Scientist: The target is a bacterial shikimate kinase: MKNVVLVGFMGTGKTTVGAALSEALGMTQIDLDEEIVRREGKSIPALFAEQGEPYFRDAESKYLADLLEHGPCILTTGGGVVLRPQNVEVMVQKGLVVALSASEEELIKRLENDTGRPLLAGGVAQRVRTLLAERAGAYDFAPIQIDTTGKSLTAIVEEIKGLLVENETGGED

The starting design is a 75-residue minibinder: QPLPELSKEEEKIFRNLVRAVKKRAKKKYGSDEIVNDPDARKIIKEMAKAMAKQGKEGPEAIEKMVDAFFDLLAR

This is the structural model for those sequences.
């Protein structure tokens, strides 16, 4: 079984889908950000503050490559991991990449509901719009594209499972 | 308002970070409401503590940390 790499914008359900896939496939789920924190012994904000962004990005690349070399796992990633071409290359070479997406309207609803905080509709909506524009096309490289809008978790997991079978020989042949 | 989990130095840096984040968020998103988000405030507190530990508190250090904050938000 190859590694499965979940990429996508915030609020697309990477962690939830990853957990369900882990159960359905019997594969260990690892979150790259949590692994960075564990291996570095400090939070990501502290890493940026104490070591700088270039250090964090280098650690991110190093641990990504290491985790994918020593799989198989289901790897959930931060939304910015795809911005380095070397990371994209490693993910495609060593795993089957699944990009999760959702409509702008759905992402806004999920973020507003997920927090339980007072309505910040103007602020949340504009944040989502701005960040989606900044990330346009960033996930297009993934061979498996899953629009999660309006789909149950079960439907999403079954869709991914079917596509993993189709793509299990990707890059090895 | 007092922030009992922060020292006086950390609190000063935190307040300067919040002010700078507000200004940039207003320009970037048309709203500074992000500074009211509990998760965002937690990140800013961690950044303030780290800056204080390194003795960094000048305007240039603040702006560099604000850059990092928005990079983290975009993750």
């Amino acid at each position: 079984m190859k590694n499965v790499v979940l990429v996508g914008f915030m609020g697309t359900g990477k962690t939830t889908v990853g957990a369900a896939l882990s159960e359905a496939l019997g594969m260990t789920q690892i979150d790259l950000d949590e692994e960075i924190v564990r291996r570095e012994g400090k939070s990501i904000p502290a890493l940026f503050a104490e070591q700088g962004e270039p250090y964090f990005r280098d650690a991110e690349s190093k641990y990504l490559a290491d985790l994918l070399e020593h799989g198989p796992c289901i790897l959930t990633t931060g939304g910015g991991v795809v911005l380095r071409p070397q990371n994209v290359e490693v993910m495609v070479q060593k795993g089957l990449v699944v990009a999760l997406s959702a409509s702008e309207e759905e992402l806004i609803k999920r973020l507003e509901n997920d927090t339980g905080r007072p309505l910040l509709a103007g602020g949340v909506a504009q944040r989502v719009r701005t960040l989606l524009a900044e990330r346009a096309g960033a996930y297009d490289f993934a061979p498996i594209q899953i629009d999660t809008t309006g789909k149950s978790l079960t439907a999403i997991v079954e869709e991914i499972k079917g596509l993993l079978v189709e793509n299990e020989t990707g890059g090895e042949d | 308002q007092p922030l009992p989990e922060l020292s006086k130095e950390e609190e000063k840096i935190f307040r300067n970070l919040v002010r700078a984040v507000k200004k940039r968020a207003k320009k970037k998103y048309g709203s500074d409401e992000i500074v009211n988000d509990p998760d965002a405030r937690k990140i800013i507190k961690e950044m303030a503590k780290a800056m204080a530990k390194q003795g960094k508190e000048g305007p240039e250090a603040i702006e560099k940390m604000v850059d990092a904050f928005f990079d983290l938000l975009a993750r």

How does it sit?

Colleague: Binder Ile43, Met47, Met65, Ala68 and Leu72, on helices 2 and 3, cover a hydrophobic patch formed by target Ile44, Pro45, Phe48 and Ala49. Binder Glu46 hydrogen-bonds to target Ser43, and the terminal Arg75 makes salt bridges to target Asp33 and Glu60. Helix 1 leans on the target near Thr130. All structures and outcomes here are computed predictions, not measurements.

Scientist: What does I34D do, in the binder's loop after helix 1?

Colleague: It makes binding less likely, by the model. Ile34 only grazes target Arg127, whereas aspartate forms a salt bridge with it and meets target Leu119 and Ala121. Contacts with target Leu120 and Gln126 disappear, perhaps outweighing those gains.

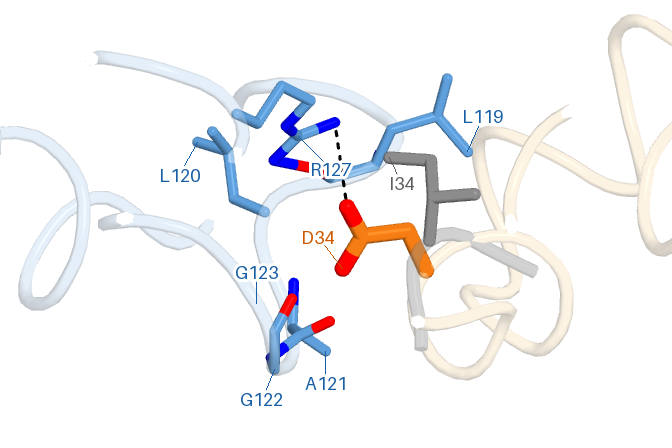
I34D near target Leu119, Ala121 and Arg127, with the old side chain gray, the new one orange and target residues blue. Only one of the repeated predictions is pictured each time, with dashes for its possible hydrogen bonds; the text goes by what most predictions agree on, which may be fewer bonds.

Scientist: And L72I, on helix 3?

Colleague: This variant is far more likely to bind, by the model, and becomes the working design. Both side chains touch target Ile44, Pro45 and Phe48, and binder Met65 now reaches Phe48 too. Isoleucine branches closer to the backbone and may fit this patch better.

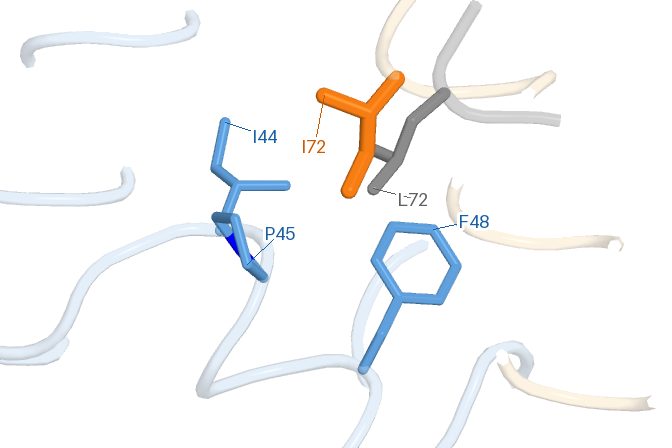
L72I beside target Ile44, Pro45 and Phe48.

Scientist: What about M47R, on helix 2?

Colleague: The model finds binding far less likely, so methionine stays. Arginine leaves target Pro45 for Phe48 and Ala49, hydrogen-bonding to the latter's backbone. The binder shifts, and its Ile72 loses target Ile44. A charge probably suits this nonpolar surface poorly.

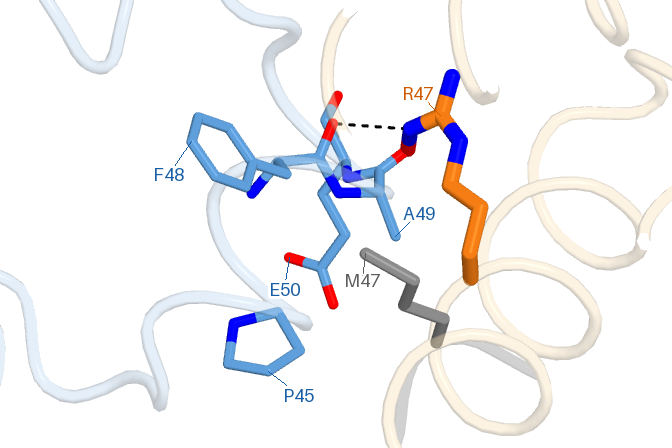
M47R with target Pro45, Phe48 and Ala49.

Scientist: Suppose K28Q, M51I and I72L come together, one on each helix?

Colleague: That variant is predicted to be far less likely to bind. Gln28 lacks the lysine's salt bridge to target Glu134, position 51 loses its faint touch on target Ala49, and Leu72 misses target Phe48. Leucine already fares worse at 72 on its own, so it plausibly contributes.

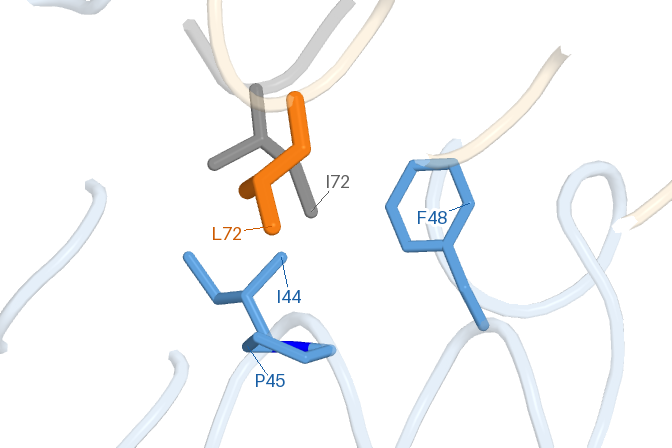
I72L against target Ile44, Pro45 and Phe48.

Scientist: How does I34Q fare?

Colleague: It is less likely to bind than the working design, by the model. The loop residue trades a light touch on target Arg127 for equally light ones on Pro118, Leu119 and Ala121. The contacts explain little, though both aspartate and glutamine suggest that polarity is unwelcome here.

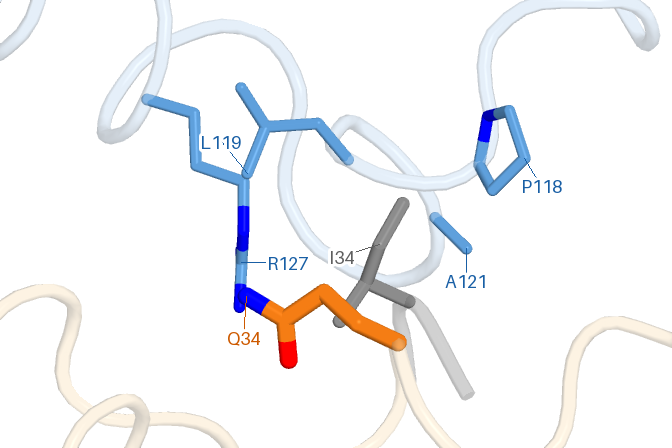
I34Q among target Pro118, Leu119, Ala121 and Arg127.

Scientist: And I34V with Q54F and A74V?

Colleague: Together they lower the modelled likelihood of binding. Val34 settles against target Pro118, while Phe54 and Val74 keep their predecessors' target partners, Glu50 and Leu131. Binder Arg75 loses a backbone hydrogen bond to target Gly79, which may matter, but no single edit can be blamed.

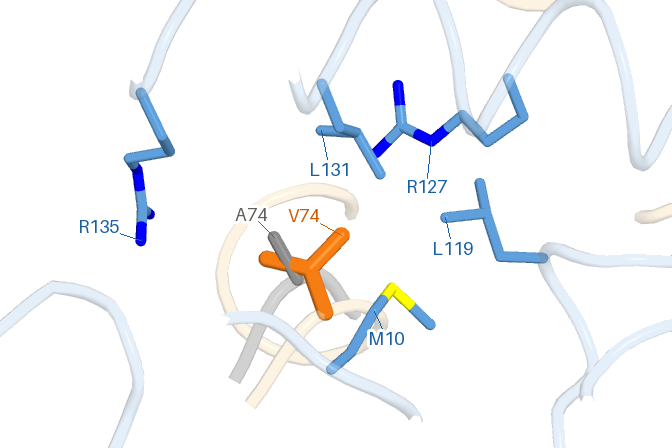
A74V near target Met10, Leu131 and Arg135.

Scientist: What happens with A50G, on helix 2?

Colleague: Binding becomes more likely, by the model, and Gly50 joins the working design. Alanine rests on target Ala46, while glycine just brushes target Ala49 and Glu50. Removing the methyl group may let the helix sit more comfortably, though no firm new contact shows this.

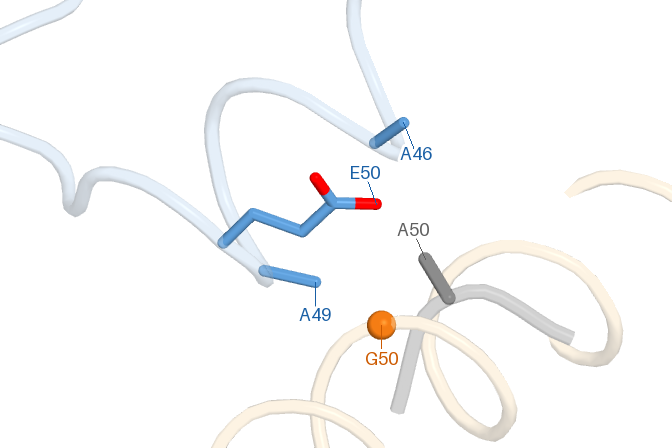
A50G facing target Ala46, Ala49 and Glu50.

Scientist: And N36D, in the loop?

Colleague: The prediction hardly moves, and Asn36 stays. Neither side chain holds on to the target, so the added charge presumably has little to act on.

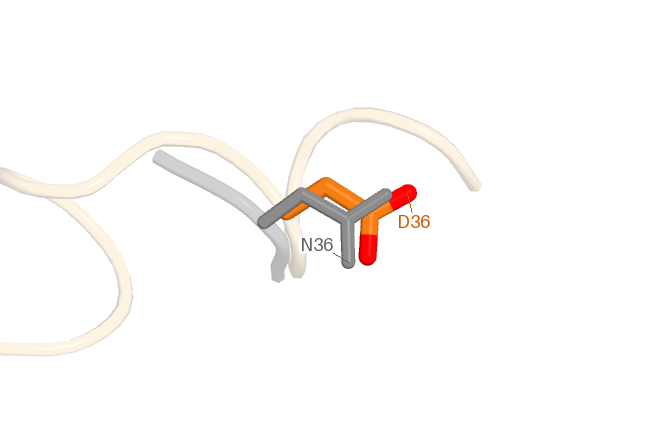
N36D, with no target residue near enough to draw.

Scientist: What of E33D, I34V and D37E, all in that loop?

Colleague: By the model, this variant is more likely to bind, and all three edits carry forward. Binder residue 33 goes from grazing target Ala121 to resting on Leu120. Val34 skims target Arg127, where isoleucine has no steady contact in the working design. Residue 37 leaves target Pro118 for Thr115 and a salt bridge with Arg127. Glutamate's longer reach may help, but the edits' effects cannot be separated.

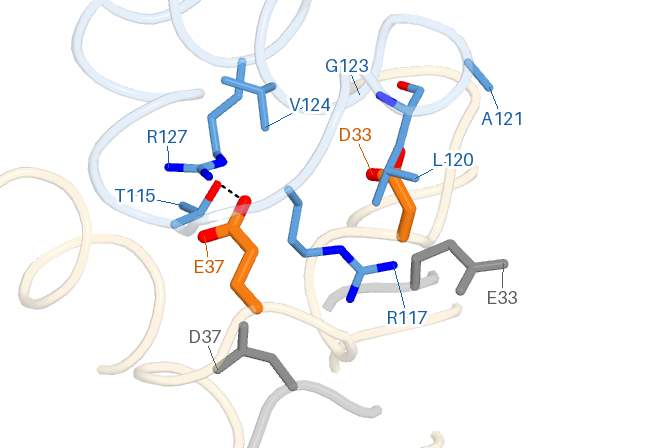
D37E and E33D with target Thr115, Leu120, Ala121 and Arg127.

Scientist: How about N36D, M47L and L73I?

Colleague: Binding is about as likely as before, by the model, so none is kept. Leu47 covers target Pro45 as methionine does. Positions 36 and 73 shed only marginal contacts, with target Arg117 and Arg127 respectively.

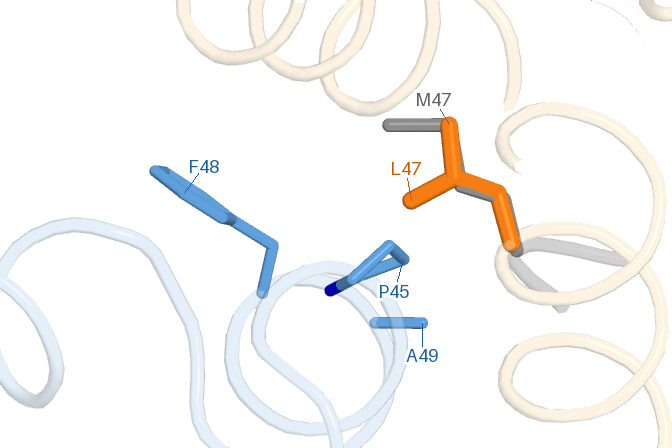
M47L beside target Pro45, Phe48 and Ala49.

Scientist: And N36E, M65N and D71V?

Colleague: The model sees no real difference, and the working design stands. Residue 36 still grazes target Arg117. On helix 3, Asn65 loses target Phe48 while Val71 picks it up. Removing Asp71 ends both a salt bridge to target Arg57 and a likely repulsion from target Glu53, and binder Glu46 loses its hydrogen bond. Gains and losses may cancel.

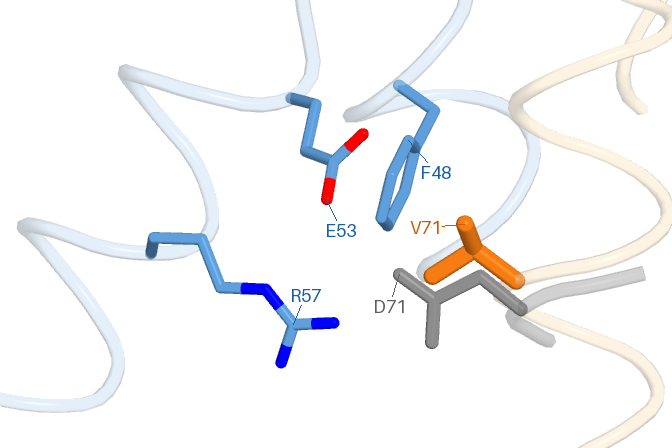
D71V near target Phe48, Glu53 and Arg57.

Scientist: What do G50N, F70R and D71L give?

Colleague: A variant far less likely to bind, by the model. It cannot be placed reliably on the target, so there are no new contacts to read. Asparagine might crowd the space at 50, Arg70 might repel target Arg127, and Leu71 cannot pair with target Arg57, but these are guesses.

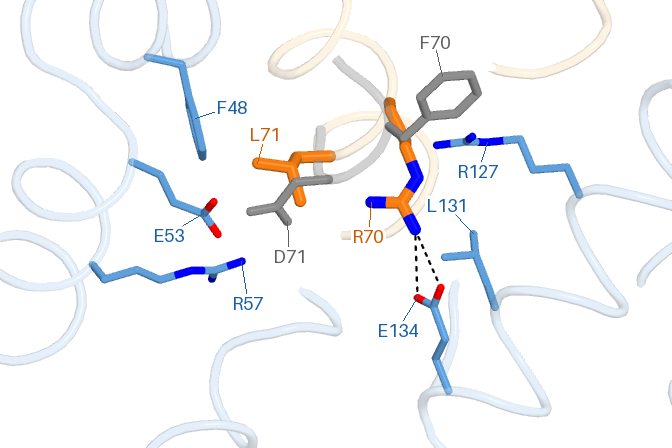
D71L and F70R with target Phe48, Glu53, Arg57 and Arg127.

Scientist: Take I43M, F70V and R75K. What then?

Colleague: Predicted binding becomes less likely. Met43 keeps target Pro45, and Val70 gives up only a faint touch on target Arg127. Lys75 retains the salt bridges but no longer lies against target Phe56 and Gly78. Arginine's broad, flat end may supply packing as well as charge, although this variant does not isolate it.

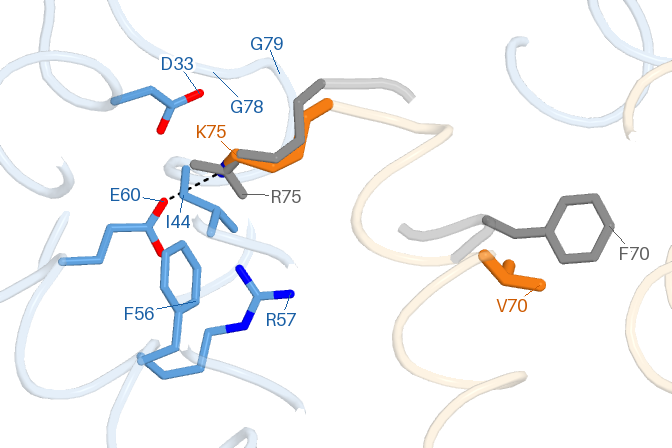
R75K and F70V with target Asp33, Phe56, Glu60 and Gly78.

Scientist: And K53E, F70L and D71N?

Colleague: The model rates that combination far less likely to bind. Binder Lys53, on helix 2, pairs with target Glu50, and the edit puts two negative charges together, a plausible cause. However, Leu70 also loses touch with target Arg127, and Asn71 swaps the salt bridge to target Arg57 for a hydrogen bond to target Glu53.

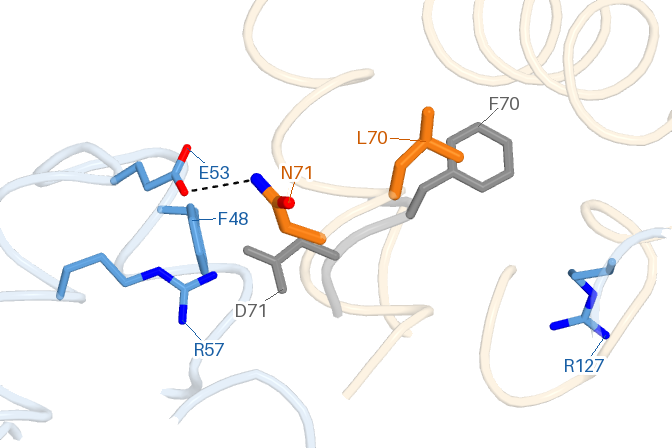
D71N and F70L near target Glu53, Arg57 and Arg127.

Scientist: What does M47L do alone?

Colleague: It leaves the modelled chance of binding about level, and Met47 remains. Either residue covers target Pro45, though with leucine binder Ile43 slips off it. Set beside the arginine variant, this suggests that hydrophobic character matters more here than exact shape.

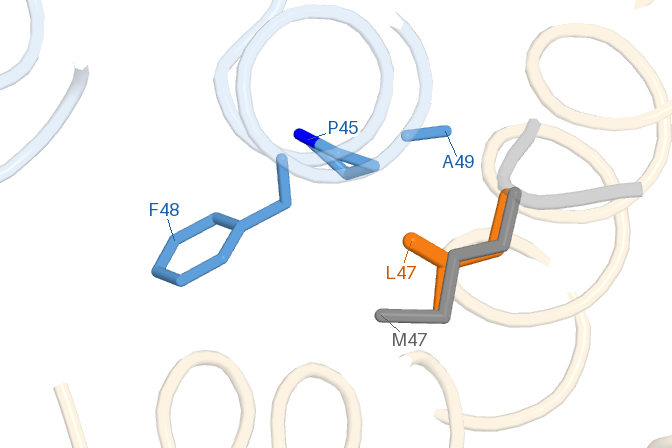
M47L with target Pro45, Phe48 and Ala49.

Scientist: And Q54A, on helix 2?

Colleague: Neither more nor less likely to bind, by the model, so glutamine stays. Alanine only brushes target Glu50, which glutamine rests against, but binder Lys53 now packs there and may compensate.

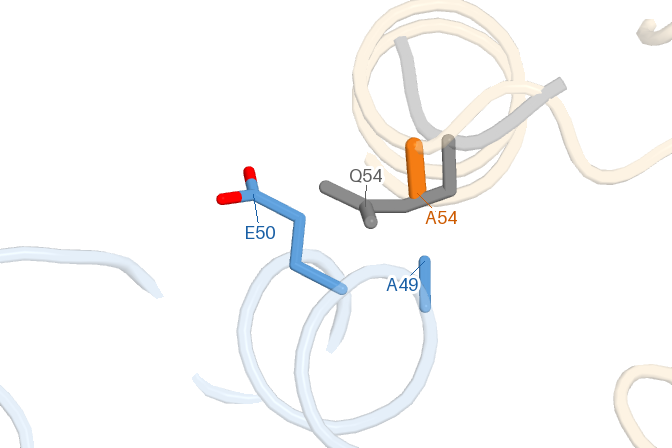
Q54A beside target Ala49 and Glu50.

Scientist: What about E46L, on the same helix?

Colleague: Binding is far less likely, the model predicts. Leucine cannot make glutamate's hydrogen bond to target Ser43 and lies on Pro45 instead. The binder shifts, and its Glu37 loses target Thr115 and Arg127. Since the variant containing D71V loses that hydrogen bond at no net cost, the wider rearrangement may be the greater problem.

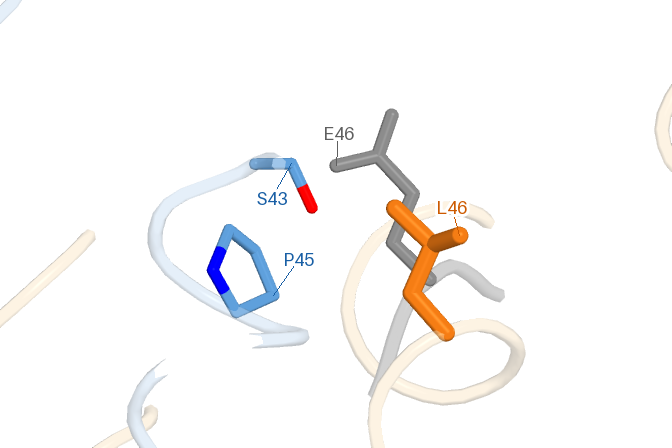
E46L next to target Ser43 and Pro45.

Scientist: Which design comes out best overall?

Colleague: The one carrying E33D, I34V, D37E, A50G and L72I. By the model, it is far more likely to bind than the starting design, and its interface is confidently predicted.

Its sequence is: QPLPELSKEEEKIFRNLVRAVKKRAKKKYGSDDVVNEPDARKIIKEMAKGMAKQGKEGPEAIEKMVDAFFDILAR

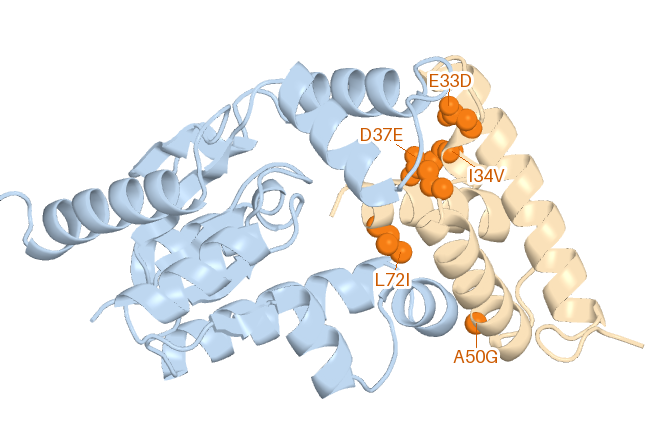
The final complex, with the target pale blue, the binder pale orange and side chains that differ from the start as orange spheres.

Scientist: So what does this target want from a binder?

Colleague: The predictions favor hydrophobic cover for target Ile44, Pro45 and Phe48, with isoleucine at binder position 72 and methionine or leucine at 47, plus a tiny glycine at 50. Around that core, the favored design sets Glu46 against target Ser43, Lys53 against target Glu50, Lys28 against target Glu134, and Arg75 against target Asp33, Phe56 and Glu60, though most of these are never varied alone. In the binder's loop, Asp33, Val34 and Glu37 are favored as a set, while positions 36 and 54 look more forgiving.

The predictions argue against arginine at 47, leucine at 46, aspartate or glutamine at 34 and, less certainly, a negative charge facing target Glu50.